Designing a minibinder for the UPF0235 protein HUU18_09860

How does a small protein grip a surface where prolines and glycines lie among charged side chains? The site on UPF0235 protein HUU18_09860, from Phycisphaerae, poses this problem. Its nonpolar patches invite covering, but any polar group buried along with them gives up water and needs a new partner.

The target sequence is: MGDKSGESRGDTRPGGCRIALRVVPGSRRDSIVGWLGERLKVKIAAPPQDGRANQGVIRLLARALGVSEKSVTIINGEHMPEKVVEIAGVDPAWARQRLEGEMSRG

The starting binder, 91 residues long, is: MSEKEKKLERLKEIAKEEVKKKFGEYLDEDYIDDVMDKAFEENGLREGIKKGFKVLKQASVNAYQSGELEEMLSELAEKGAEEVLEIVESQ

In silico complex, binder last:
Amino acid sequence: MGDKSGESRGDTRPGGCRIALRVVPGSRRDSIVGWLGERLKVKIAAPPQDGRANQGVIRLLARALGVSEKSVTIINGEHMPEKVVEIAGVDPAWARQRLEGEMSRG
Amino acid sequence: MSEKEKKLERLKEIAKEEVKKKFGEYLDEDYIDDVMDKAFEENGLREGIKKGFKVLKQASVNAYQSGELEEMLSELAEKGAEEVLEIVESQ
Repeated sequence: MGDKSGESRGDTRPGGCRIALRVVPGSRRDSIVGWLGERLKVKIAAPPQDGRANQGVIRLLARALGVSEKSVTIINGEHMPEKVVEIAGVDPAWARQRLEGEMSRG
Repeated sequence: MSEKEKKLERLKEIAKEEVKKKFGEYLDEDYIDDVMDKAFEENGLREGIKKGFKVLKQASVNAYQSGELEEMLSELAEKGAEEVLEIVESQ
């Protein structure tokens, strides 16, 4: 069955969505693991020595939410495992629900 | 596998658990295990612990592109190696 169009990311919506993350590089594949308190734990399949964790986060979230990578910005913690991202043009409740749907693959 | 080999493998497992307590917030635990297993294979238990911590420190600095964290991570690695050696040698 289809989406509720009034709640989709294609409708007019408030500003961006901010998601606090716990980012751990070096995994064998990208994944959204689950909530650790208020932070969404994500694993990034980049070798740590390559310095690509932030790019991996942006790609993972953009793919999971179906948005452009340009819509995903790390606004805090660029050089720390604990980061905050802002995703432009999506509703926070929609984004959370979509990301939680991705984590059921445990 | 001999009793001596079983004990060595158990000491390596203890070491890896302790290393993950120190670096697990920065690097995936499977990656940490892989680094430590390679370090043990190449250098034995004692030197493997020391070298594994050095590799994990550099990997963390590179992963977060964090020159700012480098001194803190160097101290973590040096003190972590000493602490883990004491733990495994007390077994």

All structures and binding effects here are computed, and nothing has been measured. Each round edits the running best, initially the starting binder. Residues belong to the binder unless marked as the target's.

Is the binder worse after D to E at position 28 and Y to F at position 31? Yes, it is predicted to bind far worse. Loop residue D28 hydrogen bonds backbone to backbone with target P25 and forms a salt bridge with target K43, while Y31 hydrogen bonds to target Q49. The variant cannot be placed reliably. The longer acid, the missing hydroxyl or both may be responsible.

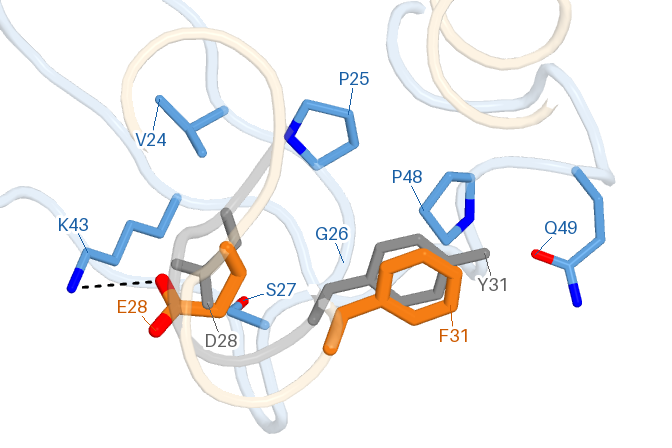
D to E at 28 and Y to F at 31 near target P25, K43 and Q49, with old side chains gray, new ones orange and target residues blue. Dashes in these pictures mark polar contacts in a single prediction; the discussion ignores those that don't recur across predictions.

True or false: the variant with D to W at position 28 binds about as well as the running best? False; it is modelled as far worse. D28 sits against target G26 and S27, and no dependable arrangement emerges with W. A bulky, neutral ring probably fits poorly here, and it cannot replace the salt bridge.

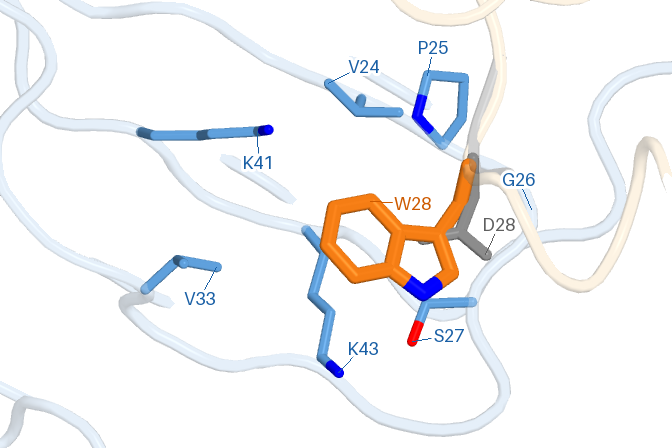
D to W at 28, near target G26, S27 and K43.

Are Y to E at position 31 and L to M at position 69 bad news for binding? Yes, very bad news in the prediction. Y31, in helix 2, covers target G26 and P48, and L69, in helix 4, touches target M80. The variant's placement is uncertain. Trading a ring for a charge beside proline may be costly, but the edits are not separated.

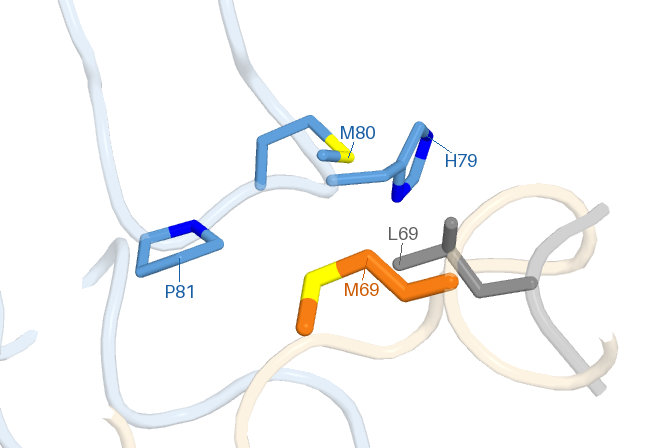
L to M at 69, near target H79, M80 and P81.

Is L to W at position 69 likely to strengthen binding? No, it is expected to weaken it. L69 makes a nonpolar contact with target M80, whereas the W variant has no trustworthy bound structure. The larger, stiffer side chain may not suit the space.

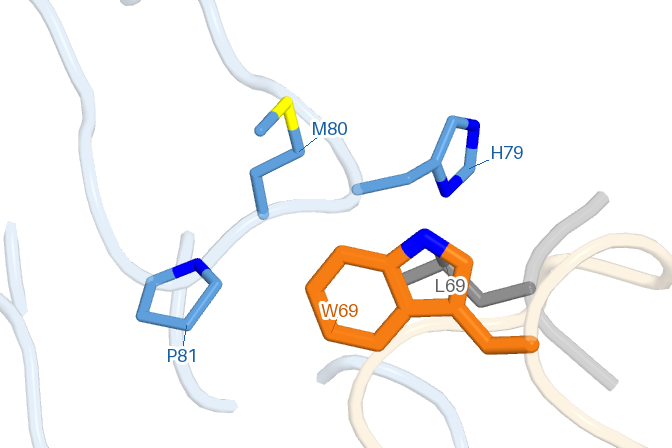
L to W at 69, near target H79, M80 and P81.

If we change Y to G at position 26, do we lose affinity? Yes, predicted affinity falls steeply. Y26 rests on target P81, and without it the binder finds no convincing fit. Glycine removes that ring contact and may also loosen helix 1.

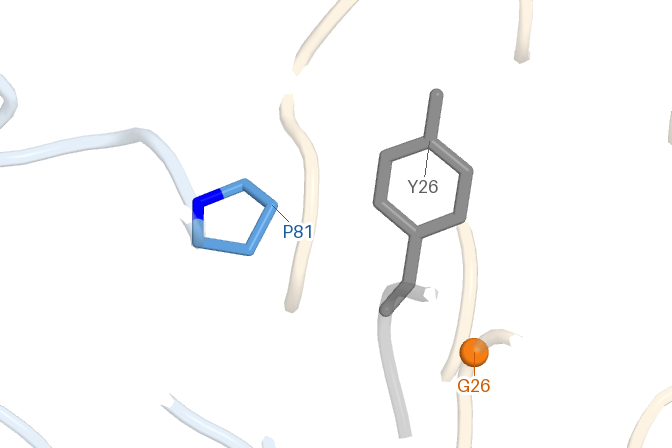
Y to G at 26, near target P81.

Does the variant with Q to G at position 65 lose affinity? Yes, computed affinity drops. Loop residue Q65 lies against target G51, hydrogen bonds to its backbone, and uses its own backbone to bond with target H79. G65 only grazes target H79, so the missing bonds plausibly explain the loss.

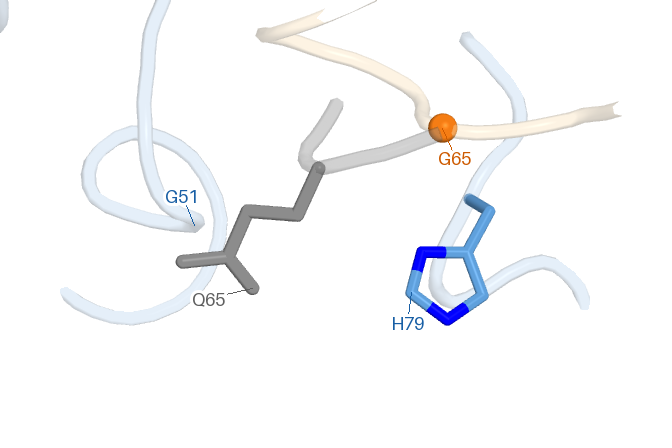
Q to G at 65, near target G51 and H79.

Is the binder worse after E to Y at position 25 and N to K at position 62? No, it is predicted to bind better. E25 forms a salt bridge with target R22. Y25 gives this up but keeps the backbone hydrogen bond there, spreads over target R22, P81 and E82, and hydrogen bonds to the last of these. K62 touches target Q49 as N62 does, while Y64 loses contact with target P25. The ring's wider coverage may help, though this round cannot apportion credit. Both edits enter the running best.

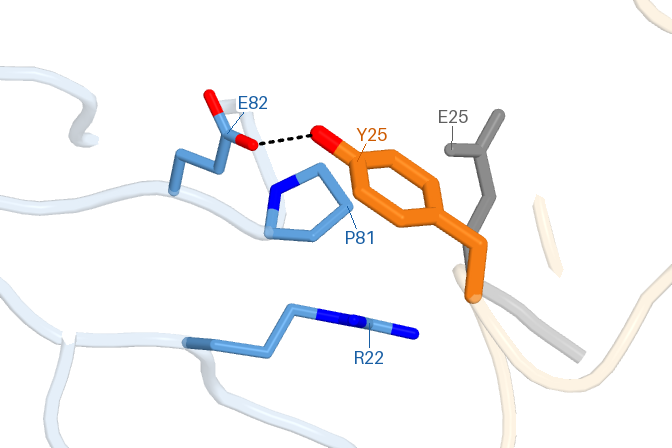
E to Y at 25, near target R22, P81 and E82.

True or false: D to N at position 28 with A to I at position 63 leaves binding about equal? False; modelled binding is far worse, with no reliable placement. N lacks the charge that pairs with target K43. A63, in helix 3, bonds backbone to backbone with target P48, a close approach that branched isoleucine could obstruct.

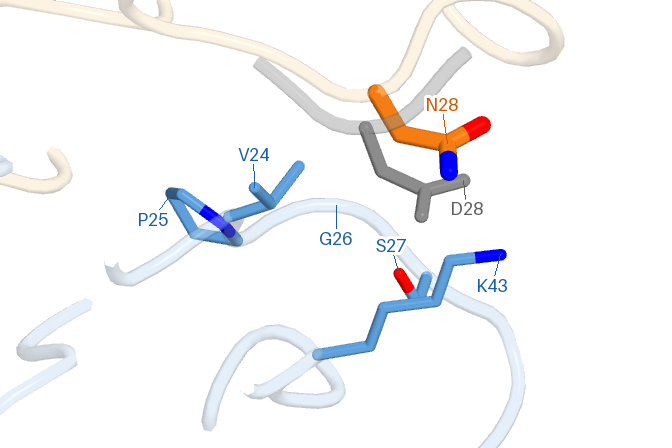
D to N at 28, near target P25, G26, S27 and K43.

Are Y to W at position 31 and G to P at position 67 bad news for binding? No, the prediction is neither good nor bad. W31 covers target G26 and P48 as Y31 does, and neither residue at 67 holds a steady contact. Elsewhere, D30 stops packing against target R28, and Q65 loses its bond to target G51. The running best is unchanged.

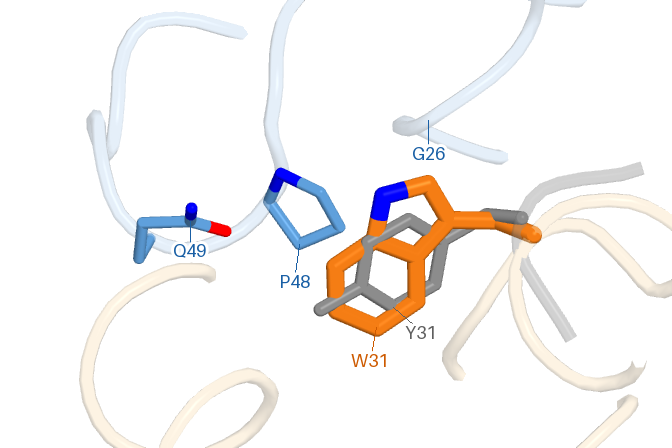
Y to W at 31, near target G26, P48 and Q49.

Are D to L at position 28 and Y to V at position 64 likely to strengthen binding? No, they are expected to weaken it greatly. Y64 lies against target H79, M80 and P81 and hydrogen bonds to the backbone of target V23. The variant has no clear docking position. Valine probably cannot span that patch, and leucine cannot form the salt bridge of D28.

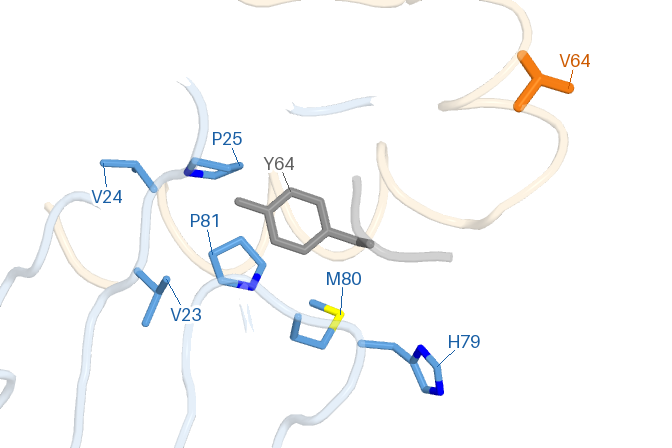
Y to V at 64, overlaid on the earlier design's pose, near target V23, H79, M80 and P81.

If we change G to I at position 24 and Y to L at position 64, do we lose affinity? Yes, predicted affinity falls sharply, and the bound arrangement is uncertain. The backbone of G24 hydrogen bonds to target R22, which added bulk might disturb. Leucine at 64 is nonpolar but lacks the flat ring that meets target H79, M80 and P81. Either edit could be to blame.

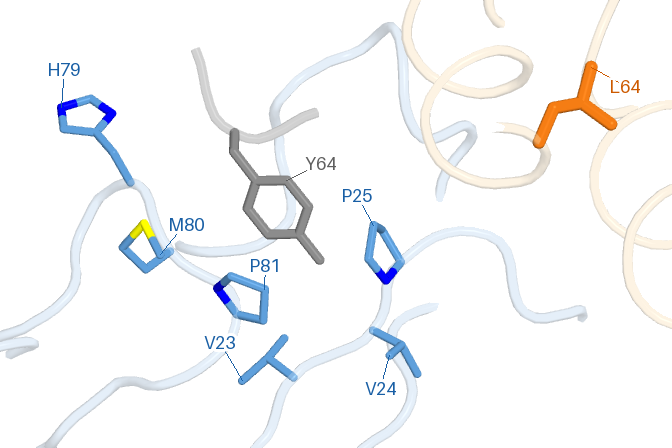
Y to L at 64, overlaid on the earlier design's pose, near target V23, H79, M80 and P81.

Does the variant with only Y to W at position 31 lose affinity? No, computed affinity is about preserved. Either ring covers target G26 and P48, which suggests that both aromatic faces serve. D30 again ceases to pack against target R28. The edit is not carried forward.

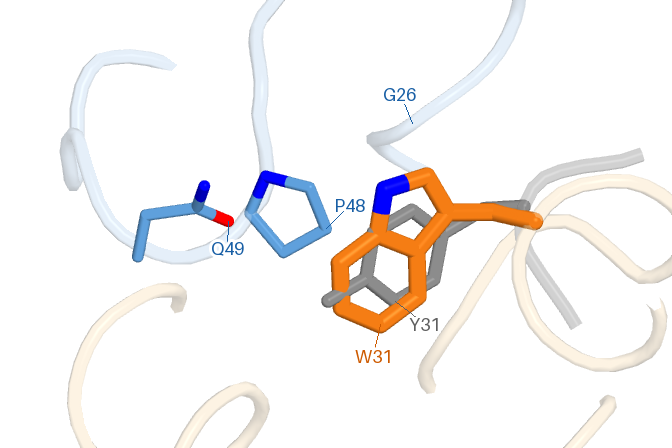
Y to W at 31, beside target G26, P48 and Q49.

Is the binder worse after Y to E at position 25? Yes, it is predicted to bind worse. E25 regains the salt bridge with target R22 but loses the backbone bond to it and the contacts with target P81 and E82. Because K62 stays, this isolates a benefit from Y25, whose broad contact seems worth more than the charge pair.

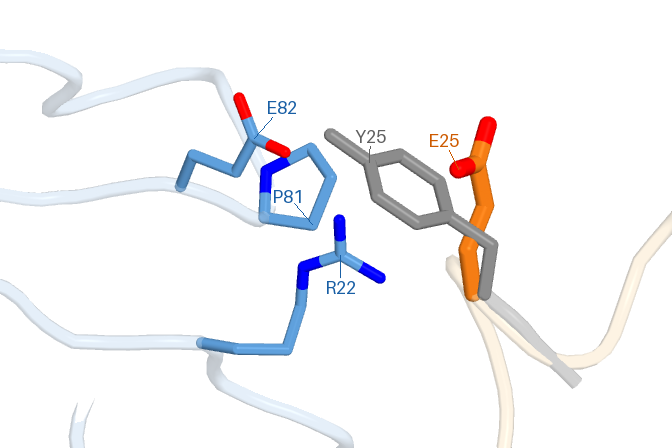
Y to E at 25, near target R22, P81 and E82.

True or false: Y to Q at position 25 with Y to R at position 64 leaves binding about equal? False; modelled binding is far worse. Both rings touch target P81, and without them no credible complex emerges. Arginine also brings a charge to a largely nonpolar patch, though its share of the loss is unknown.

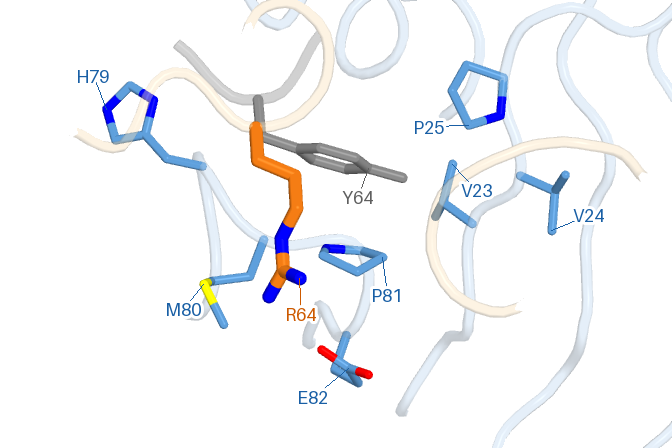
Y to R at 64, near target V23, P25, M80 and P81.

Is Y to F at position 64 bad news for binding? No, it is predicted to be good news. Removing the hydroxyl costs the hydrogen bond to target V23, but F64 keeps the other contacts and adds target P25 and K83. A63 now touches target P25 and S66 bonds to the backbone of target H79, while D30 loses its packing and salt bridge with target R28. The plain ring probably settles better among nonpolar neighbours. F64 joins the running best.

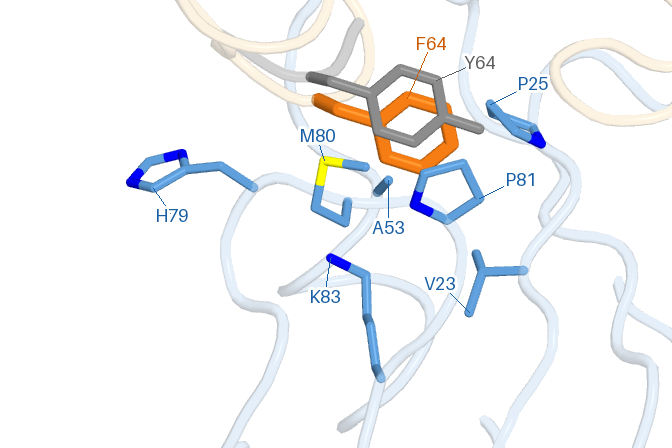
Y to F at 64, near target V23, P25, H79, M80, P81 and K83.

Are Y to N at position 31 and F to Y at position 64 likely to strengthen binding? No, they are expected to weaken it greatly. N31 still touches target G26 and P48 but lacks the bond to target Q49. Y64 loses target K83, and the new contacts of A63 and S66 disappear. The drop exceeds the previous round's gain, suggesting that the small amide at 31 also hurts.

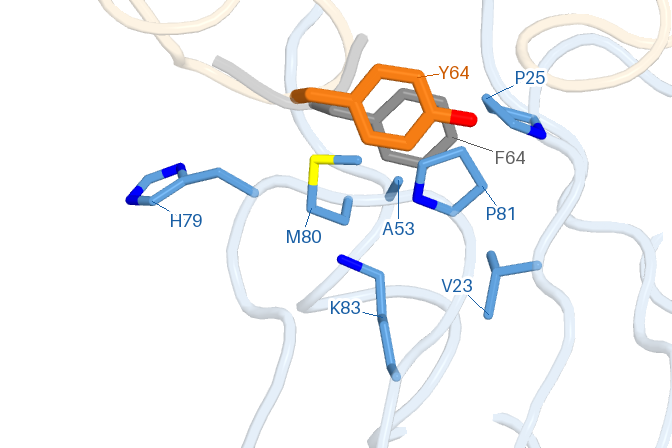
F to Y at 64, near target P25, H79, M80, P81 and K83.

If we now change Y to W at position 31 and G to P at position 67, do we lose affinity? No, predicted affinity rises. W31 keeps target G26 and P48 covered without the bond to target Q49, position 67 still has no lasting contact, and A63 parts from target P25. These contacts do not explain the gain. Proline might stiffen the start of helix 4, although the same pair is neutral alongside Y64. Both edits enter the running best.

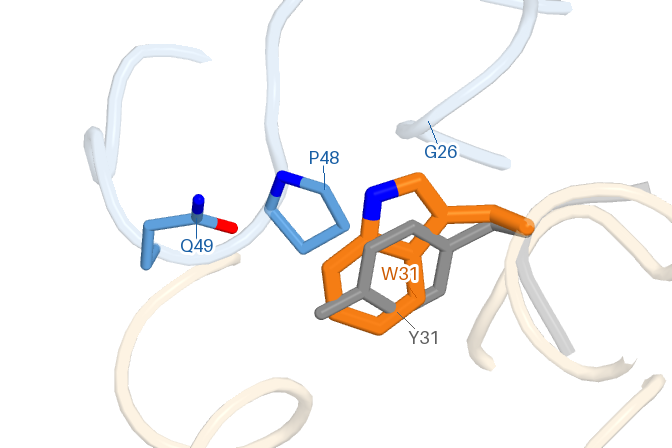
Y to W at 31, with target G26, P48 and Q49.

Does the variant with Y to F at position 25 and A to F at position 63 lose affinity? Yes, much of its computed affinity is lost, and it cannot be placed with confidence. F25 lacks the hydroxyl for bonding to target E82, and F63 may crowd the backbone pairing with target P48. Neither edit is tested alone.

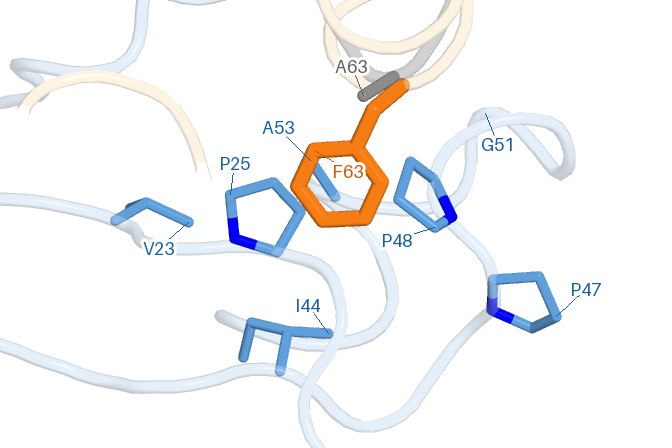
A to F at 63, near target P25, P47, P48 and G51.

The overall best design carries E to Y at position 25, Y to W at 31, N to K at 62, Y to F at 64 and G to P at 67. It is predicted to bind far better than the starting binder, with a confidently modelled interface.

Its sequence is: MSEKEKKLERLKEIAKEEVKKKFGYYLDEDWIDDVMDKAFEENGLREGIKKGFKVLKQASVKAFQSPELEEMLSELAEKGAEEVLEIVESQ

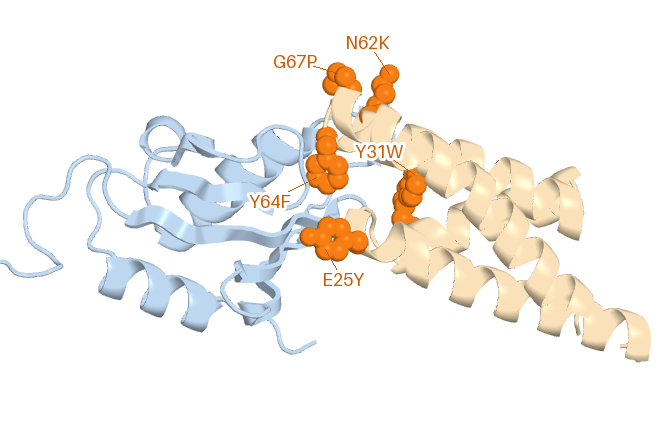
The whole final complex, with the target pale blue, the binder pale orange and side chains that differ from the start as orange spheres.

The predictions favor aromatic rings laid over this target's prolines. Position 64 does best with F, which meets target V23, P25, A53, H79, M80, P81 and K83. Position 25 prefers Y to E across target R22, P81 and E82, with Y26 also covering target P81. Position 31 suits Y or W over target G26 and P48. W31 and P67 together help once F64 is present, so a neutral pair of edits can merit another try in a new background.

Around the rings, the predictions favor close polar contacts: D at 28 for target K43 and the backbone of target P25, small A at 63 against target P48, and Q at 65 to reach the backbone of target G51. Position 69 prefers L to W beside target M80. They argue against glycine at 26 or 65 and against replacing D28. On the weaker evidence of paired edits, they also discourage bulk at 24 or 63, E or N at 31, and nonaromatic side chains at 64.